Shikimate kinase from the Microgenomates group posed a mixed chemical problem: a nanobody had to cover exposed hydrophobic helix surface while also accommodating a neighbouring cleft lined with arginines and glycines. All structures and outcomes here were computed predictions, and none was measured at the bench.

Target: MNIVLIGMRGAGKTTVAKLLSKKLQKEVLETDDFIAKKAGMTIAEIVLMKGWDYFRDVETEVIADISKKDNVIISCGGGVVIRPKNIDLLKQNGKIFWLQVSVATLLNRIGHDQNRPSLTGKPQKEDMEETLKKRYTLYKNASNVSIDTEKLTKKEVAQKIIDSLWK

Starting nanobody: QVQLVETGGGSVQAGDSLTLSCAASERISRFSVMGWYRQVPGKEREPVAALDIRDGSTNYADSVEGRFTISRDNAKNTMYLRMSSLKPEDTAVYYCAALNITNSDPSTAYWGQGTQVTVSS

Predicted starting complex, target first:
Amino acid sequence: MNIVLIGMRGAGKTTVAKLLSKKLQKEVLETDDFIAKKAGMTIAEIVLMKGWDYFRDVETEVIADISKKDNVIISCGGGVVIRPKNIDLLKQNGKIFWLQVSVATLLNRIGHDQNRPSLTGKPQKEDMEETLKKRYTLYKNASNVSIDTEKLTKKEVAQKIIDSLWK
Amino acid sequence: QVQLVETGGGSVQAGDSLTLSCAASERISRFSVMGWYRQVPGKEREPVAALDIRDGSTNYADSVEGRFTISRDNAKNTMYLRMSSLKPEDTAVYYCAALNITNSDPSTAYWGQGTQVTVSS
């Protein structure tokens, strides 16, 4: 059975995946790395040159391939929940964990760049709020387990995931 | 509010070179990707070149590969498109664009007003 991590960029998916990999001796697969390799372009280049529909098509192809693996940790992009087919594929042999975090906490993690706090904070905050508003129901419905990470360390989040595997 | 201003368009002969500039009102390091589109009247805008701001990689439409070069000057908050070996088919309005890509979701795209490039045979 695979361990699948979903949630907003900055929620700690990559760090938690690495901690799980160390404790469980399982490989981590980052979906965005597979997307970029399959397209031969960076994610940013894909979006500008090919558009979001193309990116979502490649994402779904990658999910179809890696969801067939077993005993791996799959760290997904923030938009994986936009297409229900991605979630259906991931659930066939995986348990999906939503790393839930507030916009305020995400901004504090990024806002430690003290160069231009007021200007830097405002556009990022509005983008994050709009994205989370659109995706909250999608993340909730897609996940088997929701973990509120707000007051937990990355180690504590990883331990909660491990504890949930025994239920 | 982000503003993008294109300059450097004009009329040239086939085989000539031309360099377009896109000056940004904010630091370009805030964007994920910048690039150039072009539009022929009656047709949809088409992508021409992309520059990934974080790692500096570039990608080009097949029709301009090997002839056009996208680049930047971070100190001037300016992106460039150097166009060599121009063809009449390159005649279009050229737009610069900047995108923030956050959490793999469509986000705000910023567009310039465009600059005309005309290539005579």

Numbering ran sequentially along each chain, not by an antibody scheme. Initially, the binder's CDR2 and framework lay against target E45, L48 and M49, while CDR3 reached target R9, W52 and R135.

Design 1 made N103D and S104N in CDR3. N103 had touched target M8, R9 and R135, and S104 target W52 and R56. Against the start, the pair likely won on binding and became the incumbent. D103 added a salt bridge to target R135, while N104 hydrogen-bonded to target D32 and rested against F55. Either substitution could have supplied the gain.

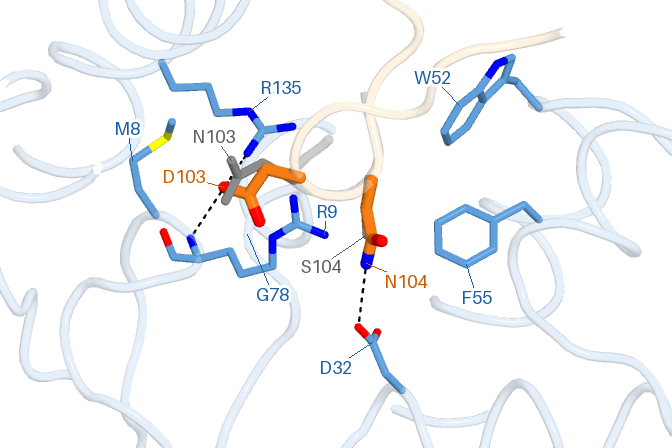
N103D and S104N near target R9, D32, F55 and R135, with old side chains gray, new ones orange and target residues blue. These views use one predicted model apiece and draw its polar contacts as dashes; the text counts only contacts that most of the models share.

Design 2 combined S57T in CDR2 with T102I and N104D. S57 had hydrogen-bonded to target E45, T102 had touched target D127 and M128, and N104 had bonded to target D32. The predicted effect on binding was strongly negative. No reliable pose emerged, though aspartate beside target D32 plausibly introduced repulsion.

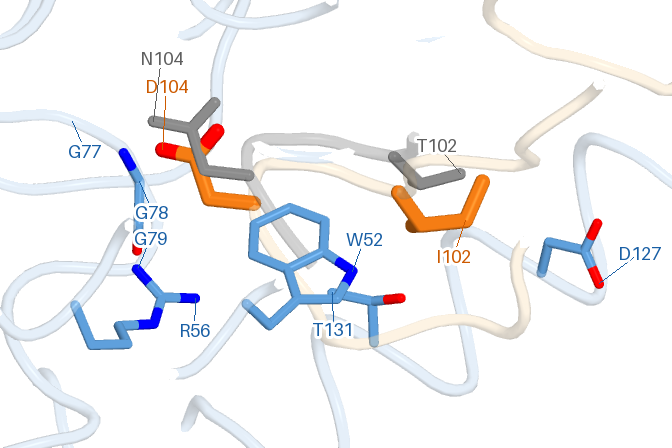
N104D and T102I near target W52, R56, D127 and T131.

Design 3 carried G35V in CDR1, D52Q in CDR2 and N104F. The original residues had met target L48 (faintly), T42 and D32, respectively. Predicted binding was severely impaired. The binder could not be placed confidently, and crowding by any of these larger side chains remained a guess.

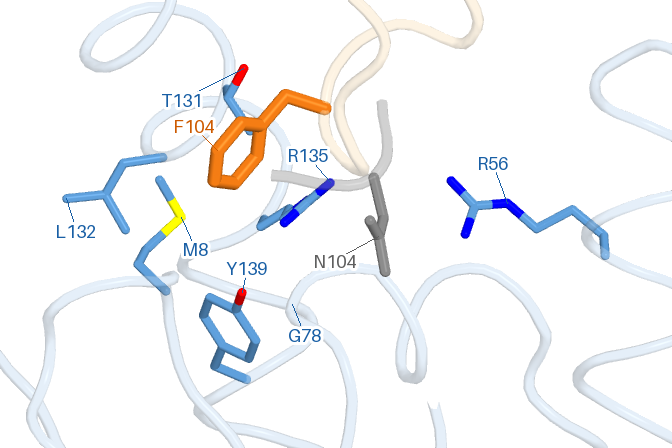
N104F, overlaid on the earlier pose, near target R56, R135 and Y139.

Design 4 introduced A50K and N59Y in CDR2 and S107T in CDR3. A50 and N59 had both lain against target E45 and M49, and S107 against target D127. The computed verdict was greatly reduced binding. The geometry was unresolved, but lysine or tyrosine may have been too bulky against the helix.

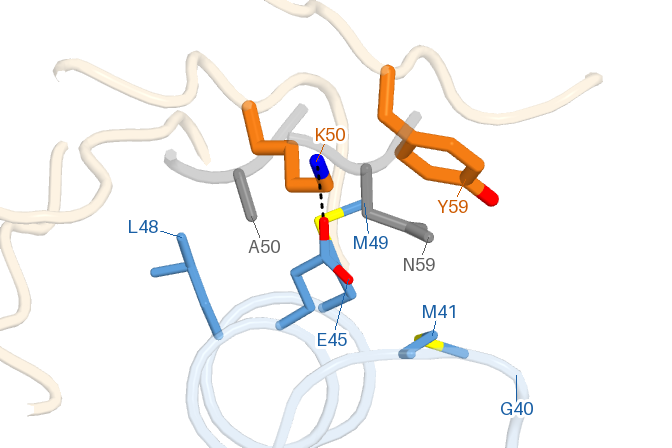
A50K and N59Y near target M41, E45, L48 and M49.

Design 5 made L99W and T102V in CDR3, where L99 had grazed target V47 and L48, and T102 had met target D127 and M128. It was predicted to underperform the incumbent by far. No dependable pose showed why, although tryptophan possibly lacked room.

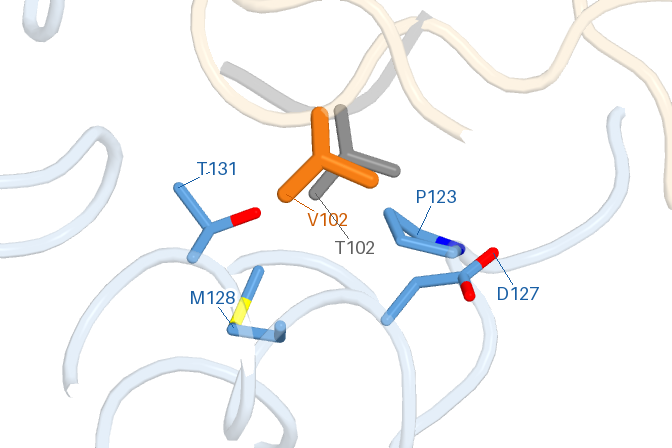
T102V near target D127, M128 and T131.

Design 6 paired T58Y in CDR2 with N104D. The T58 backbone had bonded to target E45, and N104 had engaged target D32, F55 and R56. Against the incumbent, it likely lost heavily on binding. Y58 kept the backbone bond, but D104 left its partners for a salt bridge with target R135. The added charge seemingly pulled the loop out of place.

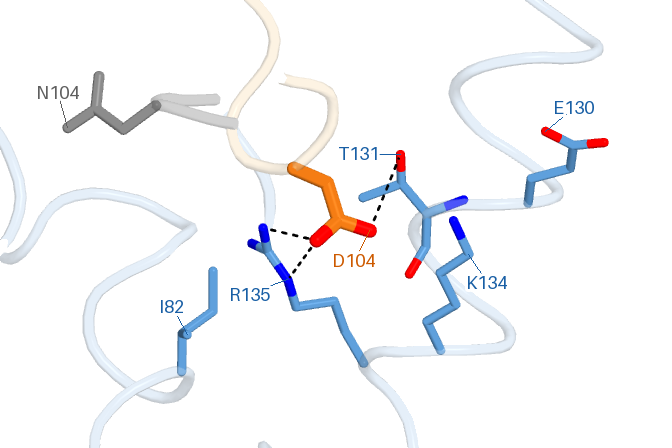
N104D near target K134 and R135, with the old binder overlaid on the new pose.

Design 7 placed N100K, T102F and A109D in CDR3. Only T102 had made steady contacts, with target D127 and M128. The predicted effect on binding was positive, and all three were carried forward. F102 nestled against target M8, M128 and T131, while K100 and D109 found no lasting partner. An aromatic ring between methionines was the likeliest explanation, though it was never tested alone.

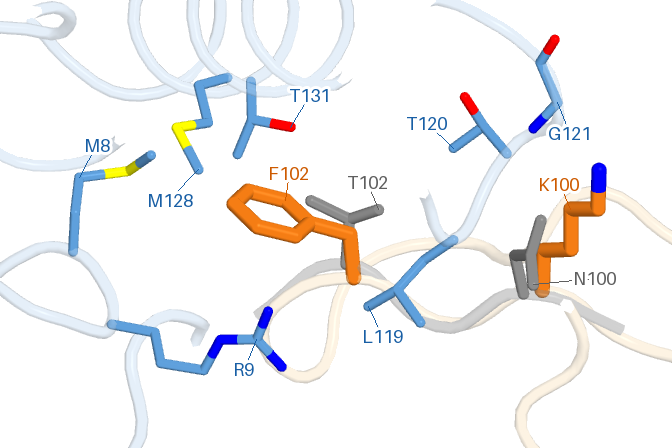
T102F and N100K near target M8, T120, M128 and T131.

Design 8 made D55R in CDR2 and D105S in CDR3. D55 had brushed target T42, and D105 had formed a salt bridge with target R135. Modelled binding was essentially unchanged, so the incumbent stayed. R55 leaned on target T42 and S105 hydrogen-bonded to target R135, perhaps offsetting the lost charge pair.

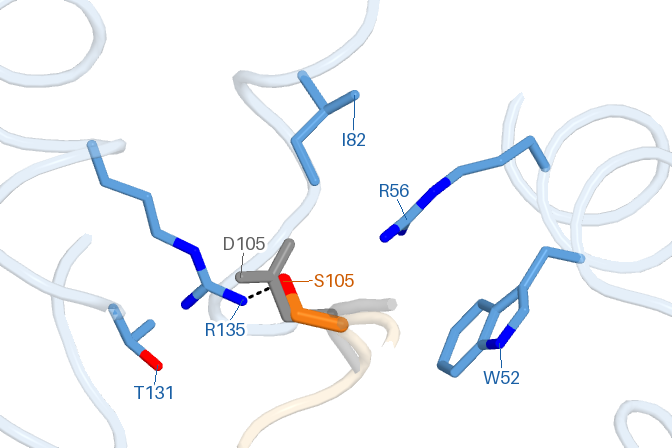
D105S near target W52, R56 and R135.

Design 9 repeated D55R and D105S and added T108A, at a CDR3 position without steady target contact. The computed verdict was improved binding, making this the incumbent. S105 now bonded to both target R56 and R135, while R55 only skimmed target T42. Comparison with design 8 pointed to T108A, at least in this combination, but A108 had no steady contact to explain it. It may have altered how the loop settled.

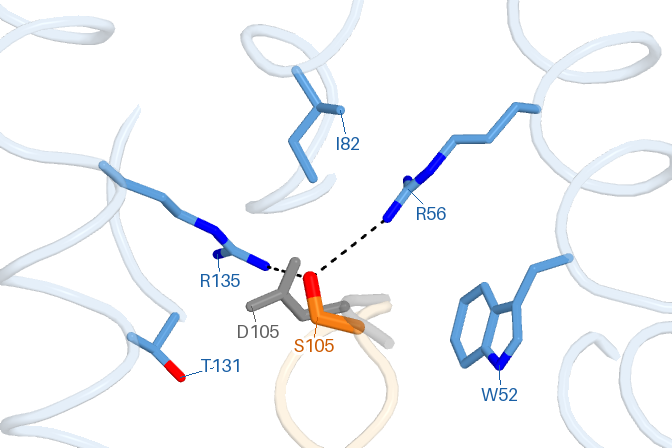
D105S near target R56, I82 and R135.

Design 10 carried S57H, D103W and P106N. S57 had bonded to target E45, D103 to target R9 and R135, and P106 in CDR3 had rested on target W52. It was predicted to underperform the incumbent. The pose shifted: H57 kept its bond, W103 moved onto target M8, M128 and T131, and N106 nearly lost target W52. New hydrophobic contact apparently did not repay these losses.

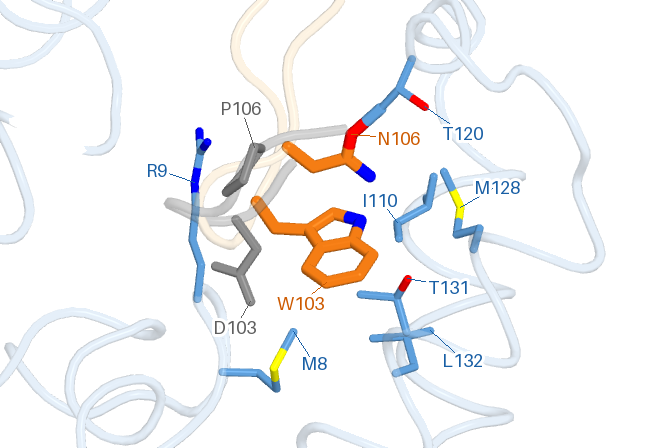
D103W and P106N near target M8, R9, M128 and T131.

Design 11 combined S29L in CDR1, A50G and S105A. S29 had lacked a steady partner, A50 had touched target E45, L48 and M49, and S105 had bonded to target R56 and R135. Against the incumbent, it likely lost on binding. All three replacements made only glancing contact, suggesting that the missing methyl at 50 or hydroxyl at 105 mattered.

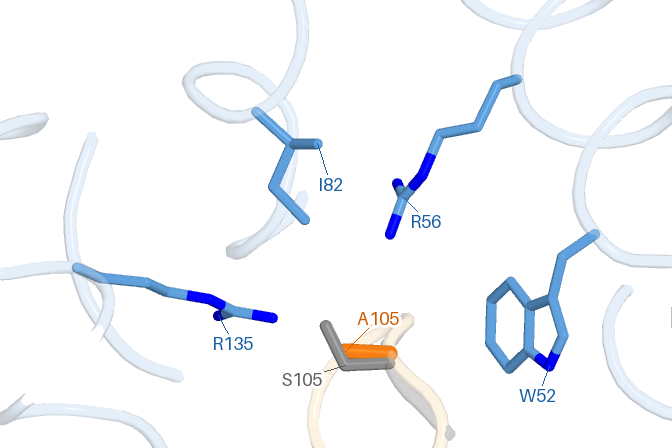
S105A near target W52, R56 and R135.

Design 12 made S32I in CDR1, S57N and I101V in CDR3. S32 had grazed target A44, S57 had bonded to target E45, and I101 had covered target A44, V47 and W52. The predicted effect on binding was strongly negative. I32 settled against target A44, but N57 traded its hydrogen bond for contact with target T42, and V101 reached only target W52. Either loss could have been costly.

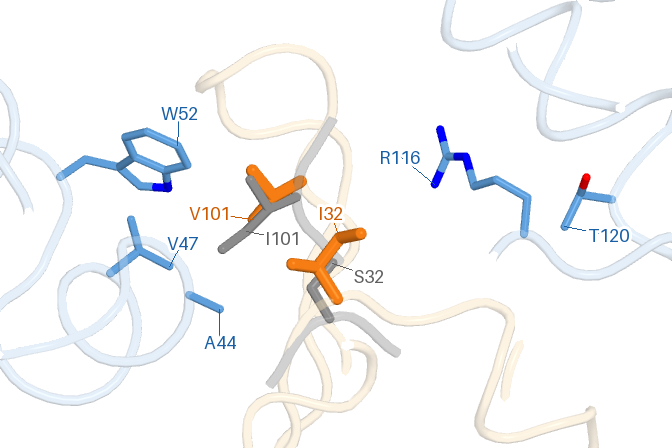
I101V and S32I near target A44, V47 and W52.

Design 13 paired A50S with S105I, replacing the methyl against target E45, L48 and M49 and the hydroxyl between target R56 and R135. Predicted binding was severely impaired. S50 retained only target M49, and I105 pressed against target G79, I82 and R135 without hydrogen bonds. Polarity was plausibly mismatched at both sites.

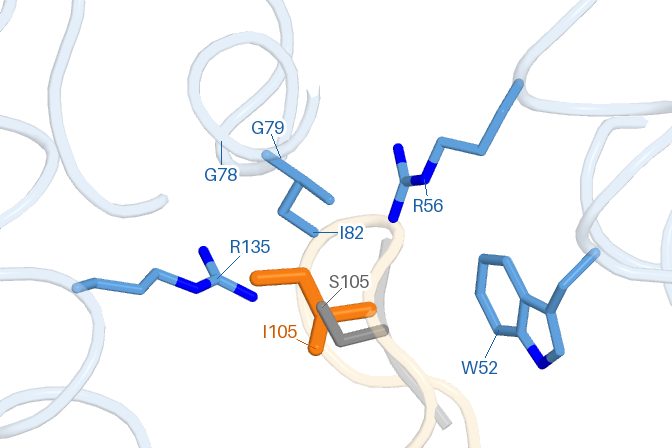
S105I near target R56, G79, I82 and R135.

Design 14 put R30L and G35D in CDR1. R30 had bonded to the backbone of target G121, and G35 had sat just within reach of target L48. The computed verdict was greatly reduced binding. No trustworthy pose resulted. Together with design 3, this hinted that position 35 had little room for a side chain.

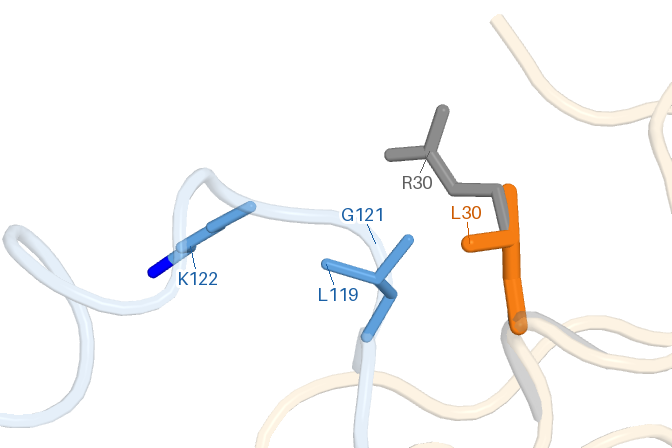
R30L, overlaid on the earlier pose, near target L119, G121 and K122.

Design 15 carried R30T and D103N. R30 had bonded to target G121, and D103 to target R9 and R135. It was predicted to roughly match the incumbent, which was retained. T30 lost steady contact, while N103 hydrogen-bonded to target R9, G78, G79 and Y139. This neutral network may have compensated for the salt bridge.

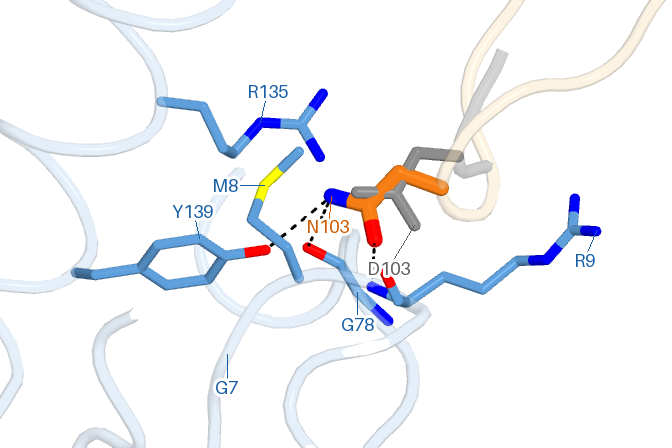
D103N near target R9, G78, R135 and Y139.

Design 9 was the overall best, with predicted binding far better than the start. It carried D55R, N100K, T102F, N103D, S104N, D105S, T108A and A109D.

Final nanobody: QVQLVETGGGSVQAGDSLTLSCAASERISRFSVMGWYRQVPGKEREPVAALDIRRGSTNYADSVEGRFTISRDNAKNTMYLRMSSLKPEDTAVYYCAALKIFDNSPSADYWGQGTQVTVSS

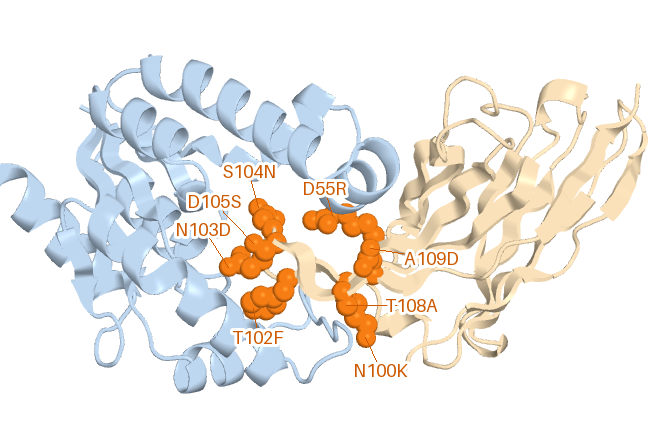
The final complex, with the target pale blue, the binder pale orange and side chains differing from the start as orange spheres.

The predictions favored close hydrophobic coverage of target A44, V47, L48 and M49 by binder V33, Y37, A50, L99 and I101, with binder S57 bonding to target E45. Further along CDR3, they favored an aromatic at 102 against the target methionines, followed by compact polar residues: aspartate or asparagine at 103, asparagine at 104 facing target D32, and serine or aspartate at 105 beside target R135. Because substitutions came in groups, individual cautions stayed tentative, but the predictions disfavored an acid at binder position 104, hydrophobic replacements at 103 to 105, a side chain at 35, and departures from alanine at 50.